A binder for this site on a Burkholderia Fis family transcriptional regulator has to cover oily and polar surface at once. The target's helices present aromatic and aliphatic side chains close to an aspartate, a serine and a glutamine, with another aspartate on a nearby loop. The problem is to bury the greasy parts without leaving the polar groups short of partners.

The target sequence: MKPRTKPTSHRSKKPLSKDMLLPLTAAVARKKALEHHLALASLQNGNGTPDALSKVFQTIYLAYFVHEATVGRHDLDQFRMAEAAVVDCAVAGKKTDIFEIPAAGRAAVEHILLMHDQQLATVPAHVIATAHARLAQFVANEKLSPIAGV

The starting design, a 64-residue minibinder: MSMYELILLDAKRVIAAVRANPGLSREERERRLAQPYKNAQEAYKKTGSPELAEAIRQIEELLR

A model of the two together, with the target as the first chain:
Amino acid sequence: MKPRTKPTSHRSKKPLSKDMLLPLTAAVARKKALEHHLALASLQNGNGTPDALSKVFQTIYLAYFVHEATVGRHDLDQFRMAEAAVVDCAVAGKKTDIFEIPAAGRAAVEHILLMHDQQLATVPAHVIATAHARLAQFVANEKLSPIAGV
Amino acid sequence: MSMYELILLDAKRVIAAVRANPGLSREERERRLAQPYKNAQEAYKKTGSPELAEAIRQIEELLR
């Protein structure tokens, strides 16, 4: 017996509206930005948690997907440095229960979060939505890193 | 370590902390468990992880 793997029943009609050609509203963009900057702040002031780290991790990958979609696979060193810092933080935090971004990678993480602020303010909403879909697909596949190259 | 592993780790940490403080009111338990619960549910939908299912069960027990 072969159950039909979840039929891809018709997706609810997704509007291809003019709203998706515009950036997110300022209020939505500000809320998203506040969330990831507060998460990063907690990882630098002794109040870090795995939840805060997961949020910064997610933001780096969303920024990468938007970057790839808008400028291509160029200037990836900062993404790799930011990812490495977050991975190091996670490894150390699992051992010590202290979740703090290492000083060596802090500037790269900050740079990527600031880049994402600009992306949220300027790219069409459908690009952001696609980045979230790619992140969900990446999580489902349990790959180690979505960032291209070594 | 993956984002998924961080979500599970966070849930386990908060569950342990709530259990270690039996004087917490139900409202305080709900407040502390809300974000880990939401995160675990979302990750479970994507992964089907038995560890996440167990974490969710334990959170639901603490919210009753």
């Amino acid at each position: 017996m072969k159950p039909r793997t979840k039929p891809t029943s018709h997706r609810s009609k997704k509007p291809l509206s003019k709203d998706m050609l515009l950036p997110l509203t300022a209020a939505v963009a500000r809320k998203k930005a506040l969330e990831h900057h507060l998460a990063l702040a907690s990882l630098q002031n002794g109040n870090g948690t795995p939840d805060a780290l997961s949020k910064v991790f997610q933001t780096i990958y969303l920024a990468y997907f938007v970057h790839e979609a808008t400028v291509g696979r160029h200037d990836l060193d900062q993404f790799r440095m930011a990812e490495a810092a977050v991975v190091d933080c996670a490894v150390a935090g699992k051992k010590t229960d202290i979740f703090e971004i290492p000083a060596a990678g802090r500037a790269a993480v900050e740079h990527i979060l600031l880049m994402h602020d600009q992306q949220l303010a300027t790219v069409p909403a459908h690009v952001i939505a696609t980045a979230h879909a790619r992140l969900a697909q990446f999580v489902a596949n349990e790959k180690l890193s979505p960032i291209a190259g070594v | 370590m993956s984002m998924y592993e961080l979500i599970l780790l966070d849930a386990k940490r908060v569950i342990a902390a709530v259990r270690a403080n039996p004087g917490l009111s139900r409202e305080e338990r709900e407040r502390r468990l809300a974000q880990p619960y939401k995160n675990a549910q979302e990750a479970y939908k994507k992964t089907g992880s038995p560890e996440l299912a167990e974490a969710i069960r334990q959170i639901e027990e603490l919210l009753r």

Residues mentioned here from P50 upward belong to the target, and those with lower numbers belong to the binder. At the start, the binder's M1 rests against A90 and K94. Along its first helix, M3 sits among F57, Q58, Y61, L135 and V139, L6 meets P50, L53, S54 and F57, and L9 touches P50 and F99. D10 hydrogen bonds to the backbone of D51, and R13 forms a salt bridge with D97. From the second helix, N39 hydrogen bonds to D51.

All structures and effects on binding here are computed, and none has been tested by experiment. Each candidate is made from the working design, the best one so far, and compared with it.

The combination of M3→L, L6→I and D10→N is expected to weaken binding. All three positions face the target from the first helix, but the model cannot place this candidate reliably, so neither contacts nor blame can be assigned. The starting sequence remains the working design.

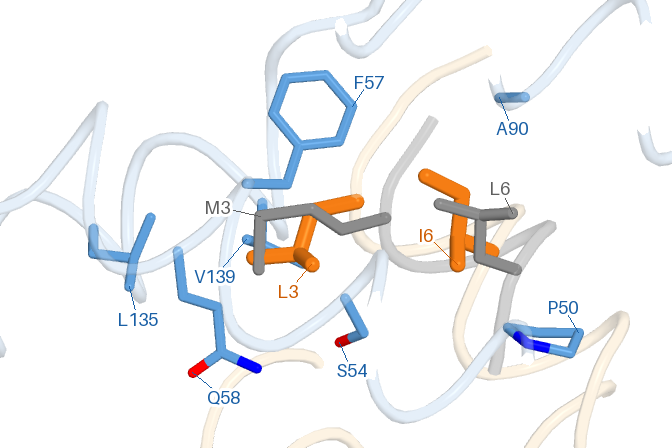
M3→L and L6→I near the target's P50, F57, Q58 and V139, with old side chains in gray, new ones in orange and target residues in blue. Throughout, dashed lines are the polar contacts of just the one model drawn; the text goes by what most predictions agree on, which may be fewer bonds.

With M3→L, Q35→G and K46→H, predicted binding gets much better. L3 keeps methionine's contacts except for L135. On the second helix, H46 settles against A136, which lysine only grazed, while G35 stays at the fringe of D51. Elsewhere, L9 trades P50 and F99 for K94, P36 meets D51, and N39 gains a hydrogen bond to Q58. The credit cannot be divided from this comparison, and all three mutations enter the working design.

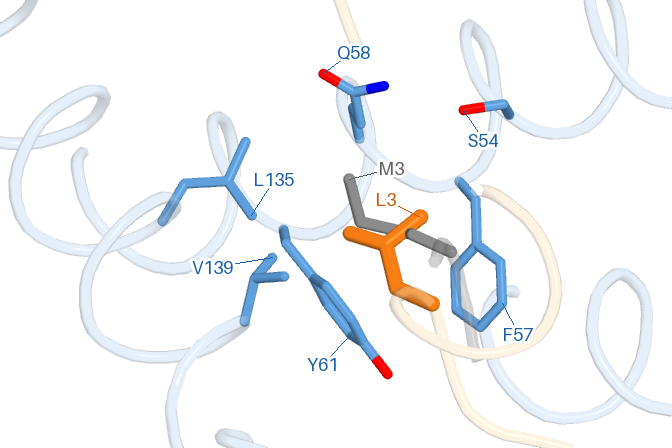
M3→L among the target's F57, Q58, Y61, L135 and V139.

Modeled binding improves under R13→K and N39→D. K13 retains the salt bridge to D97 and adds contact with P50 and F99, plausibly a good use of lysine's hydrocarbon stem. D39 keeps the hydrogen bond to Q58, loses the one to S54 and brings a negative charge near D51. That looks unfavorable on paper, but the pair comes out ahead and both are kept.

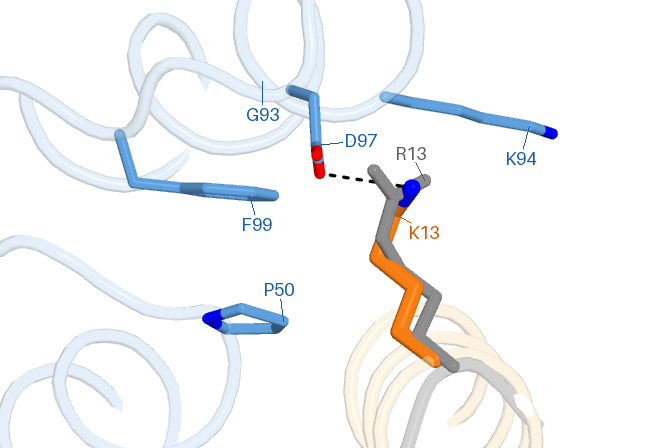
R13→K beside the target's P50, D97 and F99.

The computed outcome of D10→N is an improvement. Aspartate held a negative charge close to the target's D51. Asparagine is nearly the same shape, keeps the contact with P50 and the backbone hydrogen bond, and adds a hydrogen bond to the D51 side chain. Replacing a repulsion with a donor probably explains the gain, and D39 also recovers its bond to S54. N10 joins the working design.

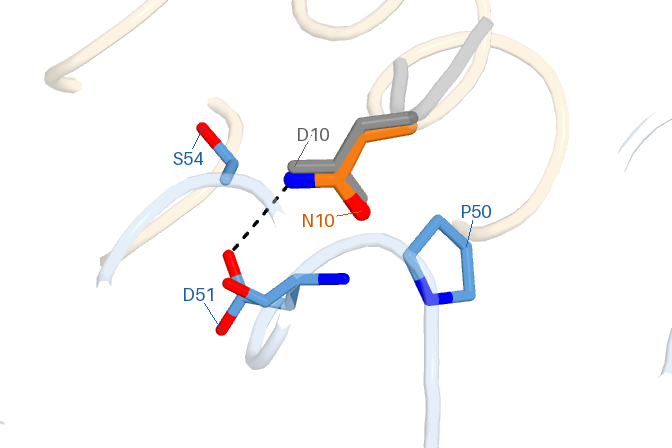
D10→N next to the target's P50, D51 and S54.

Once D39→H is made, the binder is predicted to grip the target far more loosely. The charge conflict with D51 disappears, but so do the hydrogen bonds to S54 and Q58. L6 also loses F57, and P36 loses D51. The ring seems unable to take over aspartate's polar role, so D39 stays.

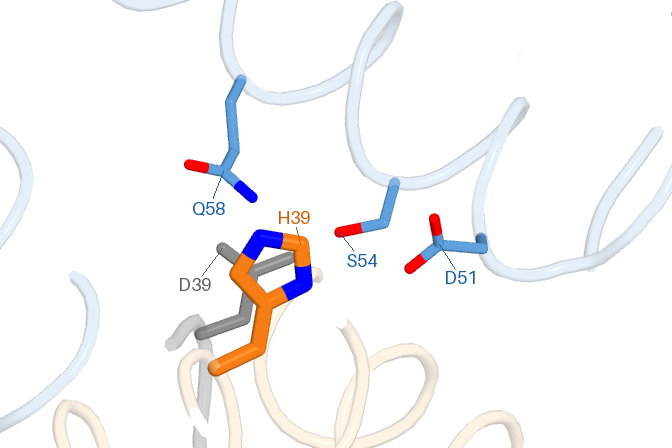
D39→H near the target's D51, S54 and Q58.

With Y4→K, the modeled complex seems much more loosely bound. Lysine, near the start of the first helix, still touches V139 and even adds a salt bridge to E142. The contacts do not explain the loss, though a flat aromatic ring may cover V139 better than a flexible, charged chain. Y4 is retained.

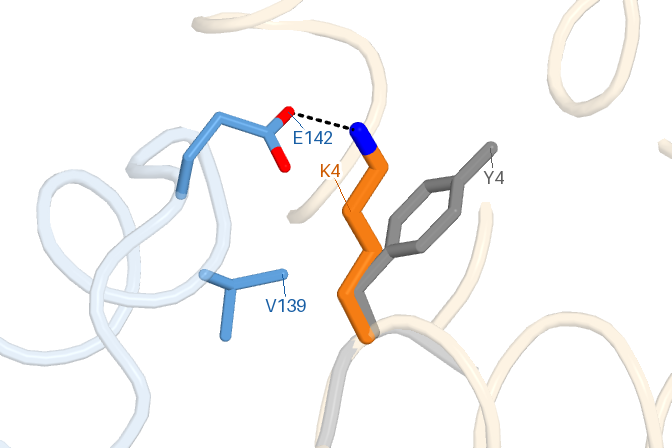
Y4→K with the target's V139 and E142.

Together, K12→E and G35→S are expected to leave binding about as it is. Position 12 has no lasting target contact with either charge. S35 gains a hydrogen bond to D51, while P36 loses its contact with that residue and K13 loses P50. These changes may cancel, and neither mutation is kept.

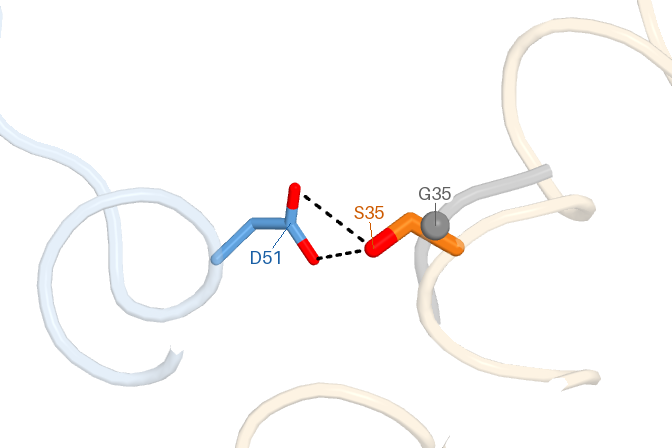
G35→S beside the target's D51.

When it comes to N10→Y, predicted binding gets much worse. No dependable bound arrangement emerges. Asparagine fitted against P50 while bonding to both the backbone and side chain of D51, and a large ring probably cannot reproduce that close fit. N10 stays.

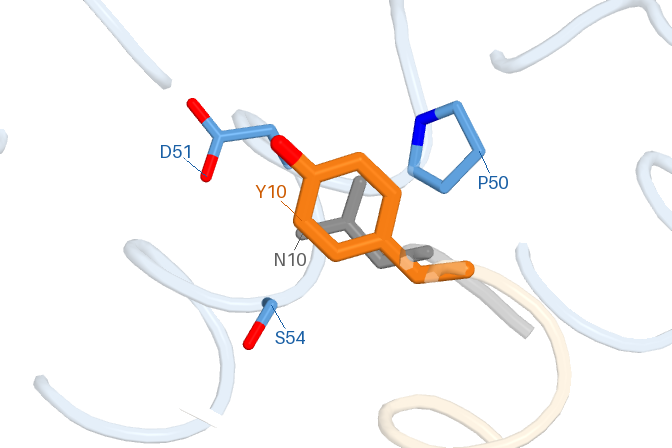
N10→Y at the target's P50, D51 and S54.

Computed binding is impaired under L3→M, which restores the starting residue. Methionine reaches the same F57, Q58, Y61 and V139, but neighboring Y4 loses V139. This single mutation suggests that leucine contributed to the earlier gain, perhaps because its less flexible side chain seats this end of the helix better. L3 remains.

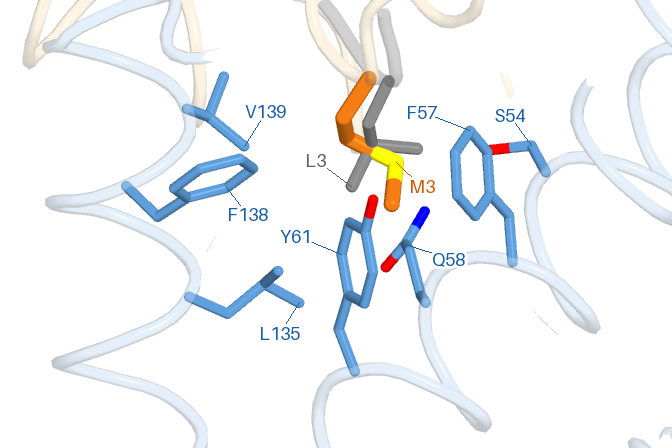
L3→M among the target's F57, Q58, Y61 and V139.

The predicted outcome of L6→R with L9→I is a large loss. The model finds no trustworthy placement for the binder. L6 lay against L53, S54 and F57, a mostly nonpolar spot where a charge would be costly to bury. Arginine is a reasonable suspect, but L9, which met K94, changes too. Both leucines stay.

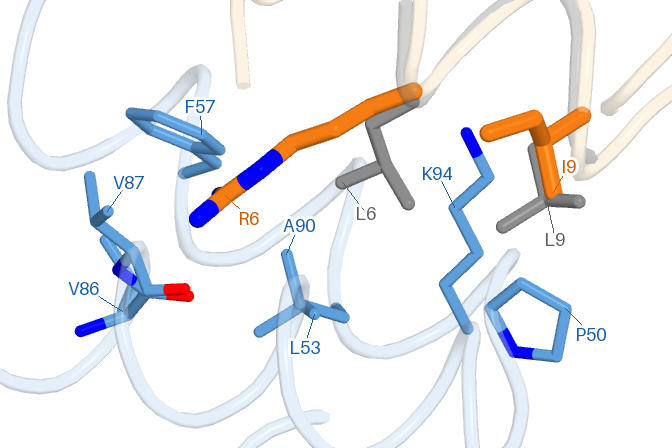
L6→R and L9→I, laid onto the working design's pose, near the target's L53, F57, A90 and K94.

Once L6→I, D39→N and T47→S are made, the binder is expected to hold the target far more loosely. I6 keeps F57 and reaches A90 but gives up L53 and S54, while K13 loses P50. N39 preserves the bonds to S54 and Q58 without the charge conflict, and S47 still meets A140. The altered fit at position 6 may matter, though it is not isolated. The candidate is dropped.

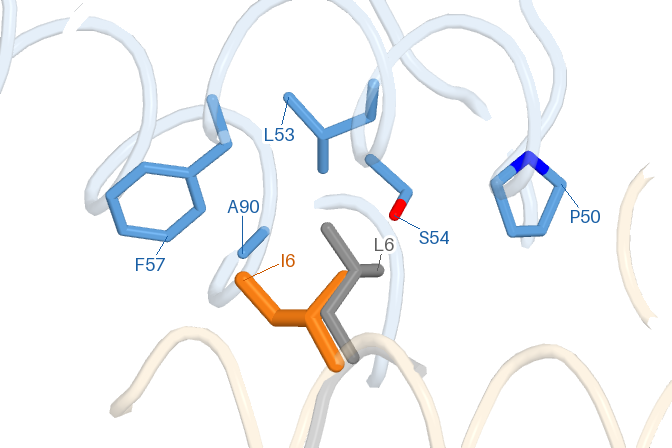
L6→I near the target's L53, S54, F57 and A90.

With S2→I, L3→M and H46→R, the modeled complex seems far less tightly bound. I2 engages F57, V87 and A90, where serine made little contact, M3 swaps V139 for L135, and R46 keeps A136. The whole binder shifts: L9 regains P50 and F99, but M1 leaves A90 and K94, and Y4 leaves V139. The added hydrophobic contact may come at the price of the old seating. None is kept.

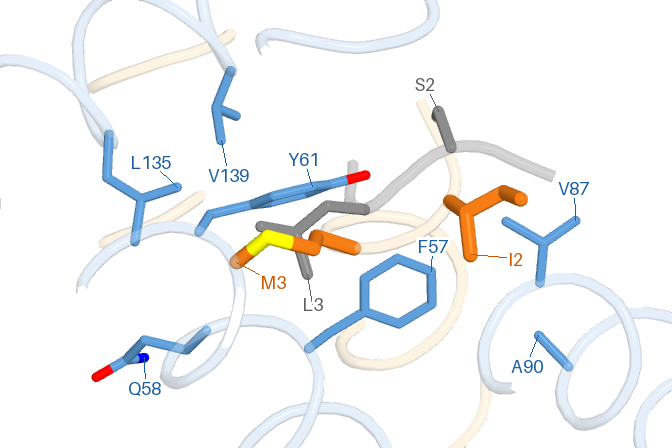
L3→M and S2→I near the target's F57, Y61, V87 and A90.

The set G35→A, P36→W and A43→L is expected to weaken binding greatly. On the second helix, A35 has no persistent contact, W36 meets D51 as proline did, and L43 makes fuller contact with V139. Meanwhile N10 loses its bond to the D51 backbone, and D39 loses its bonds to S54 and Q58. The extra bulk may push these polar partners apart, and the working design stands.

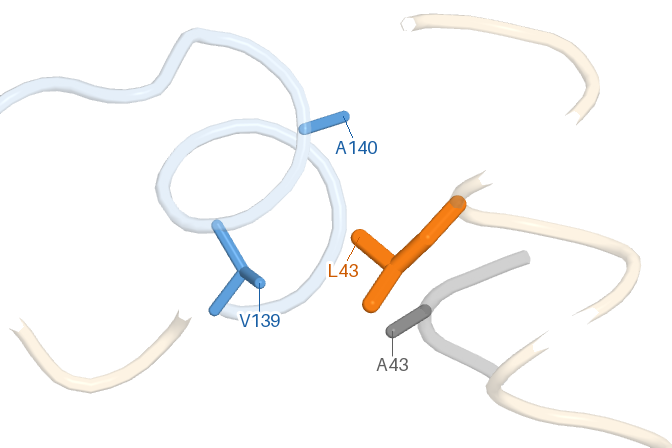
A43→L beside the target's V139 and A140.

As for A43→V, predicted binding stays about where it was. Valine rests against V139, which alanine only brushed. A modestly larger side chain appears to be tolerated here without earning anything, so A43 is retained.

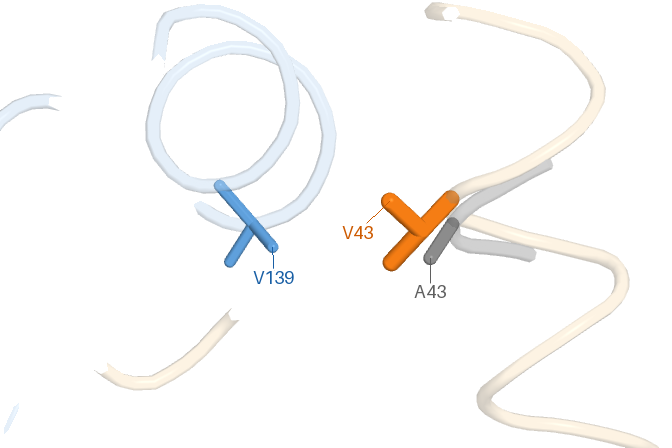
A43→V next to the target's V139.

Modeled binding is severely impaired under L6→R, P36→F and H46→F. The former contacts, with L53, S54 and F57 at position 6, D51 at 36 and A136 at 46, cannot be followed because the placement becomes uncertain. Arginine at 6 again accompanies a large loss, although the new rings could also be responsible. All three are discarded.

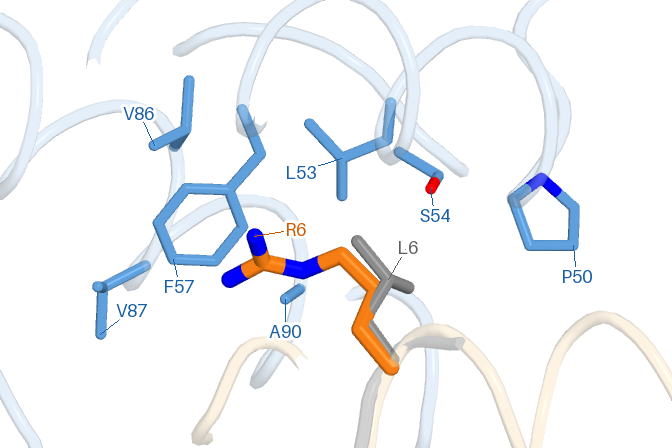
L6→R, laid onto the working design's pose, near the target's L53, S54 and F57.

The computed outcome of L9→M, N10→D and D39→Q is a large loss. M9 adds F99 to its contact with K94, and Q39 hydrogen bonds to D51 as well as S54 and Q58. D10, however, gives up the bond to the D51 side chain and restores the repulsion. That agrees with the earlier single mutation at 10, though it may not account for the whole drop. The candidate is set aside.

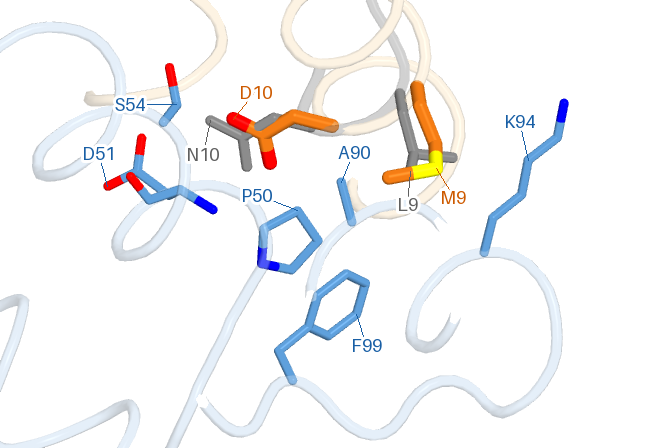
N10→D and L9→M near the target's P50, D51, K94 and F99.

Once L6→I, I7→V and A43→Q are made, the predicted grip is far looser. This time I6 keeps all of leucine's partners and adds A90, so lost contacts at 6 cannot be a general explanation for the isoleucine candidates. V7 remains marginal to S54, and Q43 meets V139. Elsewhere, Y4 loses V139, T47 loses A140 and L9 moves from K94 to F99, suggesting a changed seating. The working design is unchanged.

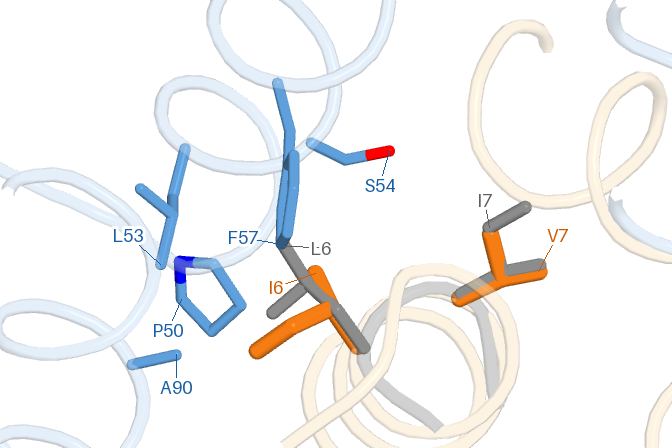
L6→I and I7→V near the target's L53, S54, F57 and A90.

With L3→A, L9→F and D39→Y, the modeled complex seems much more loosely bound. Its arrangement is too uncertain to read. Alanine would leave little to fill the space by F57 and Y61, while rings at 9 and 39 could crowd K94 and the S54 and Q58 pair. Any of these might contribute, and none is carried forward.

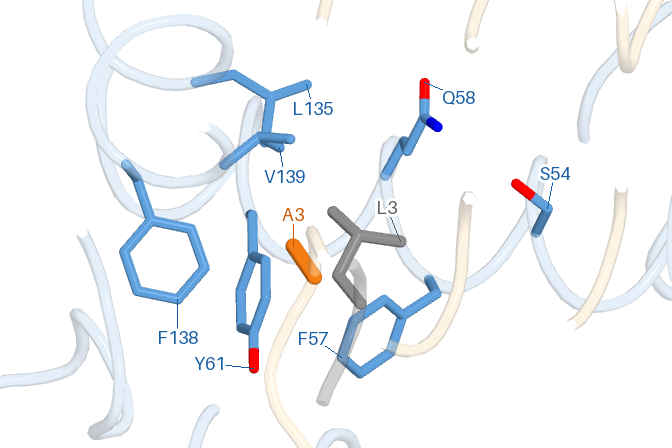
L3→A among the target's F57, Q58, Y61 and V139.

The combination of V14→A, L33→F and Q41→K is expected to improve binding. Position 14 is on the first helix and the others are on the second, and none holds a target contact before or after. The interface offers no explanation, though an effect on the binder's own fold is possible. All three are kept.

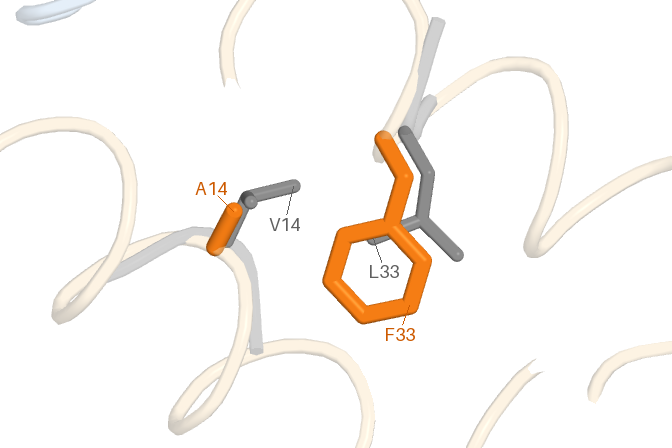
V14→A and L33→F, with no target residue close enough to be drawn.

That candidate is the best overall, with a confidently modeled interface and far better predicted binding than the start. It carries M3→L, D10→N, R13→K, V14→A, L33→F, Q35→G, N39→D, Q41→K and K46→H.

The final sequence: MSLYELILLNAKKAIAAVRANPGLSREERERRFAGPYKDAKEAYKHTGSPELAEAIRQIEELLR

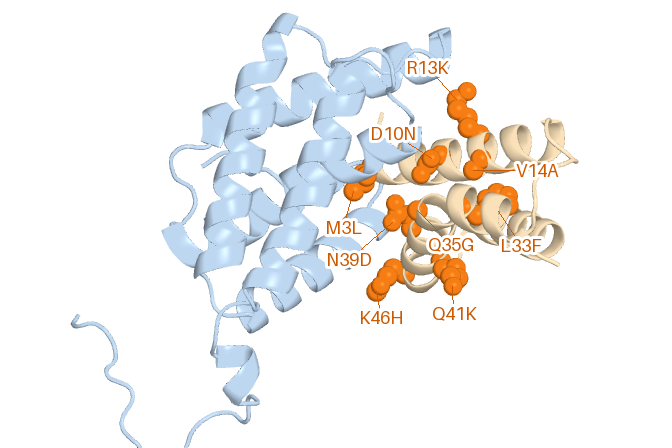
The whole final complex, with the target in pale blue, the binder in pale orange and side chains that differ from the start as orange spheres.

For this target, the predictions favor a first helix with a nonpolar leading end: leucine at 3 against F57 and Y61, tyrosine at 4 over V139, and leucine at 6 against L53 and F57. The evidence at 6 is less direct, since its replacements always came with other mutations. Further along, they favor a small neutral hydrogen bond donor at 10 for D51, and a positive side chain at 13 that reaches D97 while lying against P50 and F99. On the second helix, a compact polar residue at 39 that bonds to S54 and Q58 does well, even as aspartate. M1, L9, P36, H46 and T47 complete the modeled interface.

The predictions argue against a negative charge at 10, rings at 10 or 39, lysine at 4 and, more tentatively, arginine or isoleucine at 6. An extra salt bridge or hydrophobic contact is not enough on its own to raise predicted binding, so a mutation is best judged by what happens to the rest of the interface as well.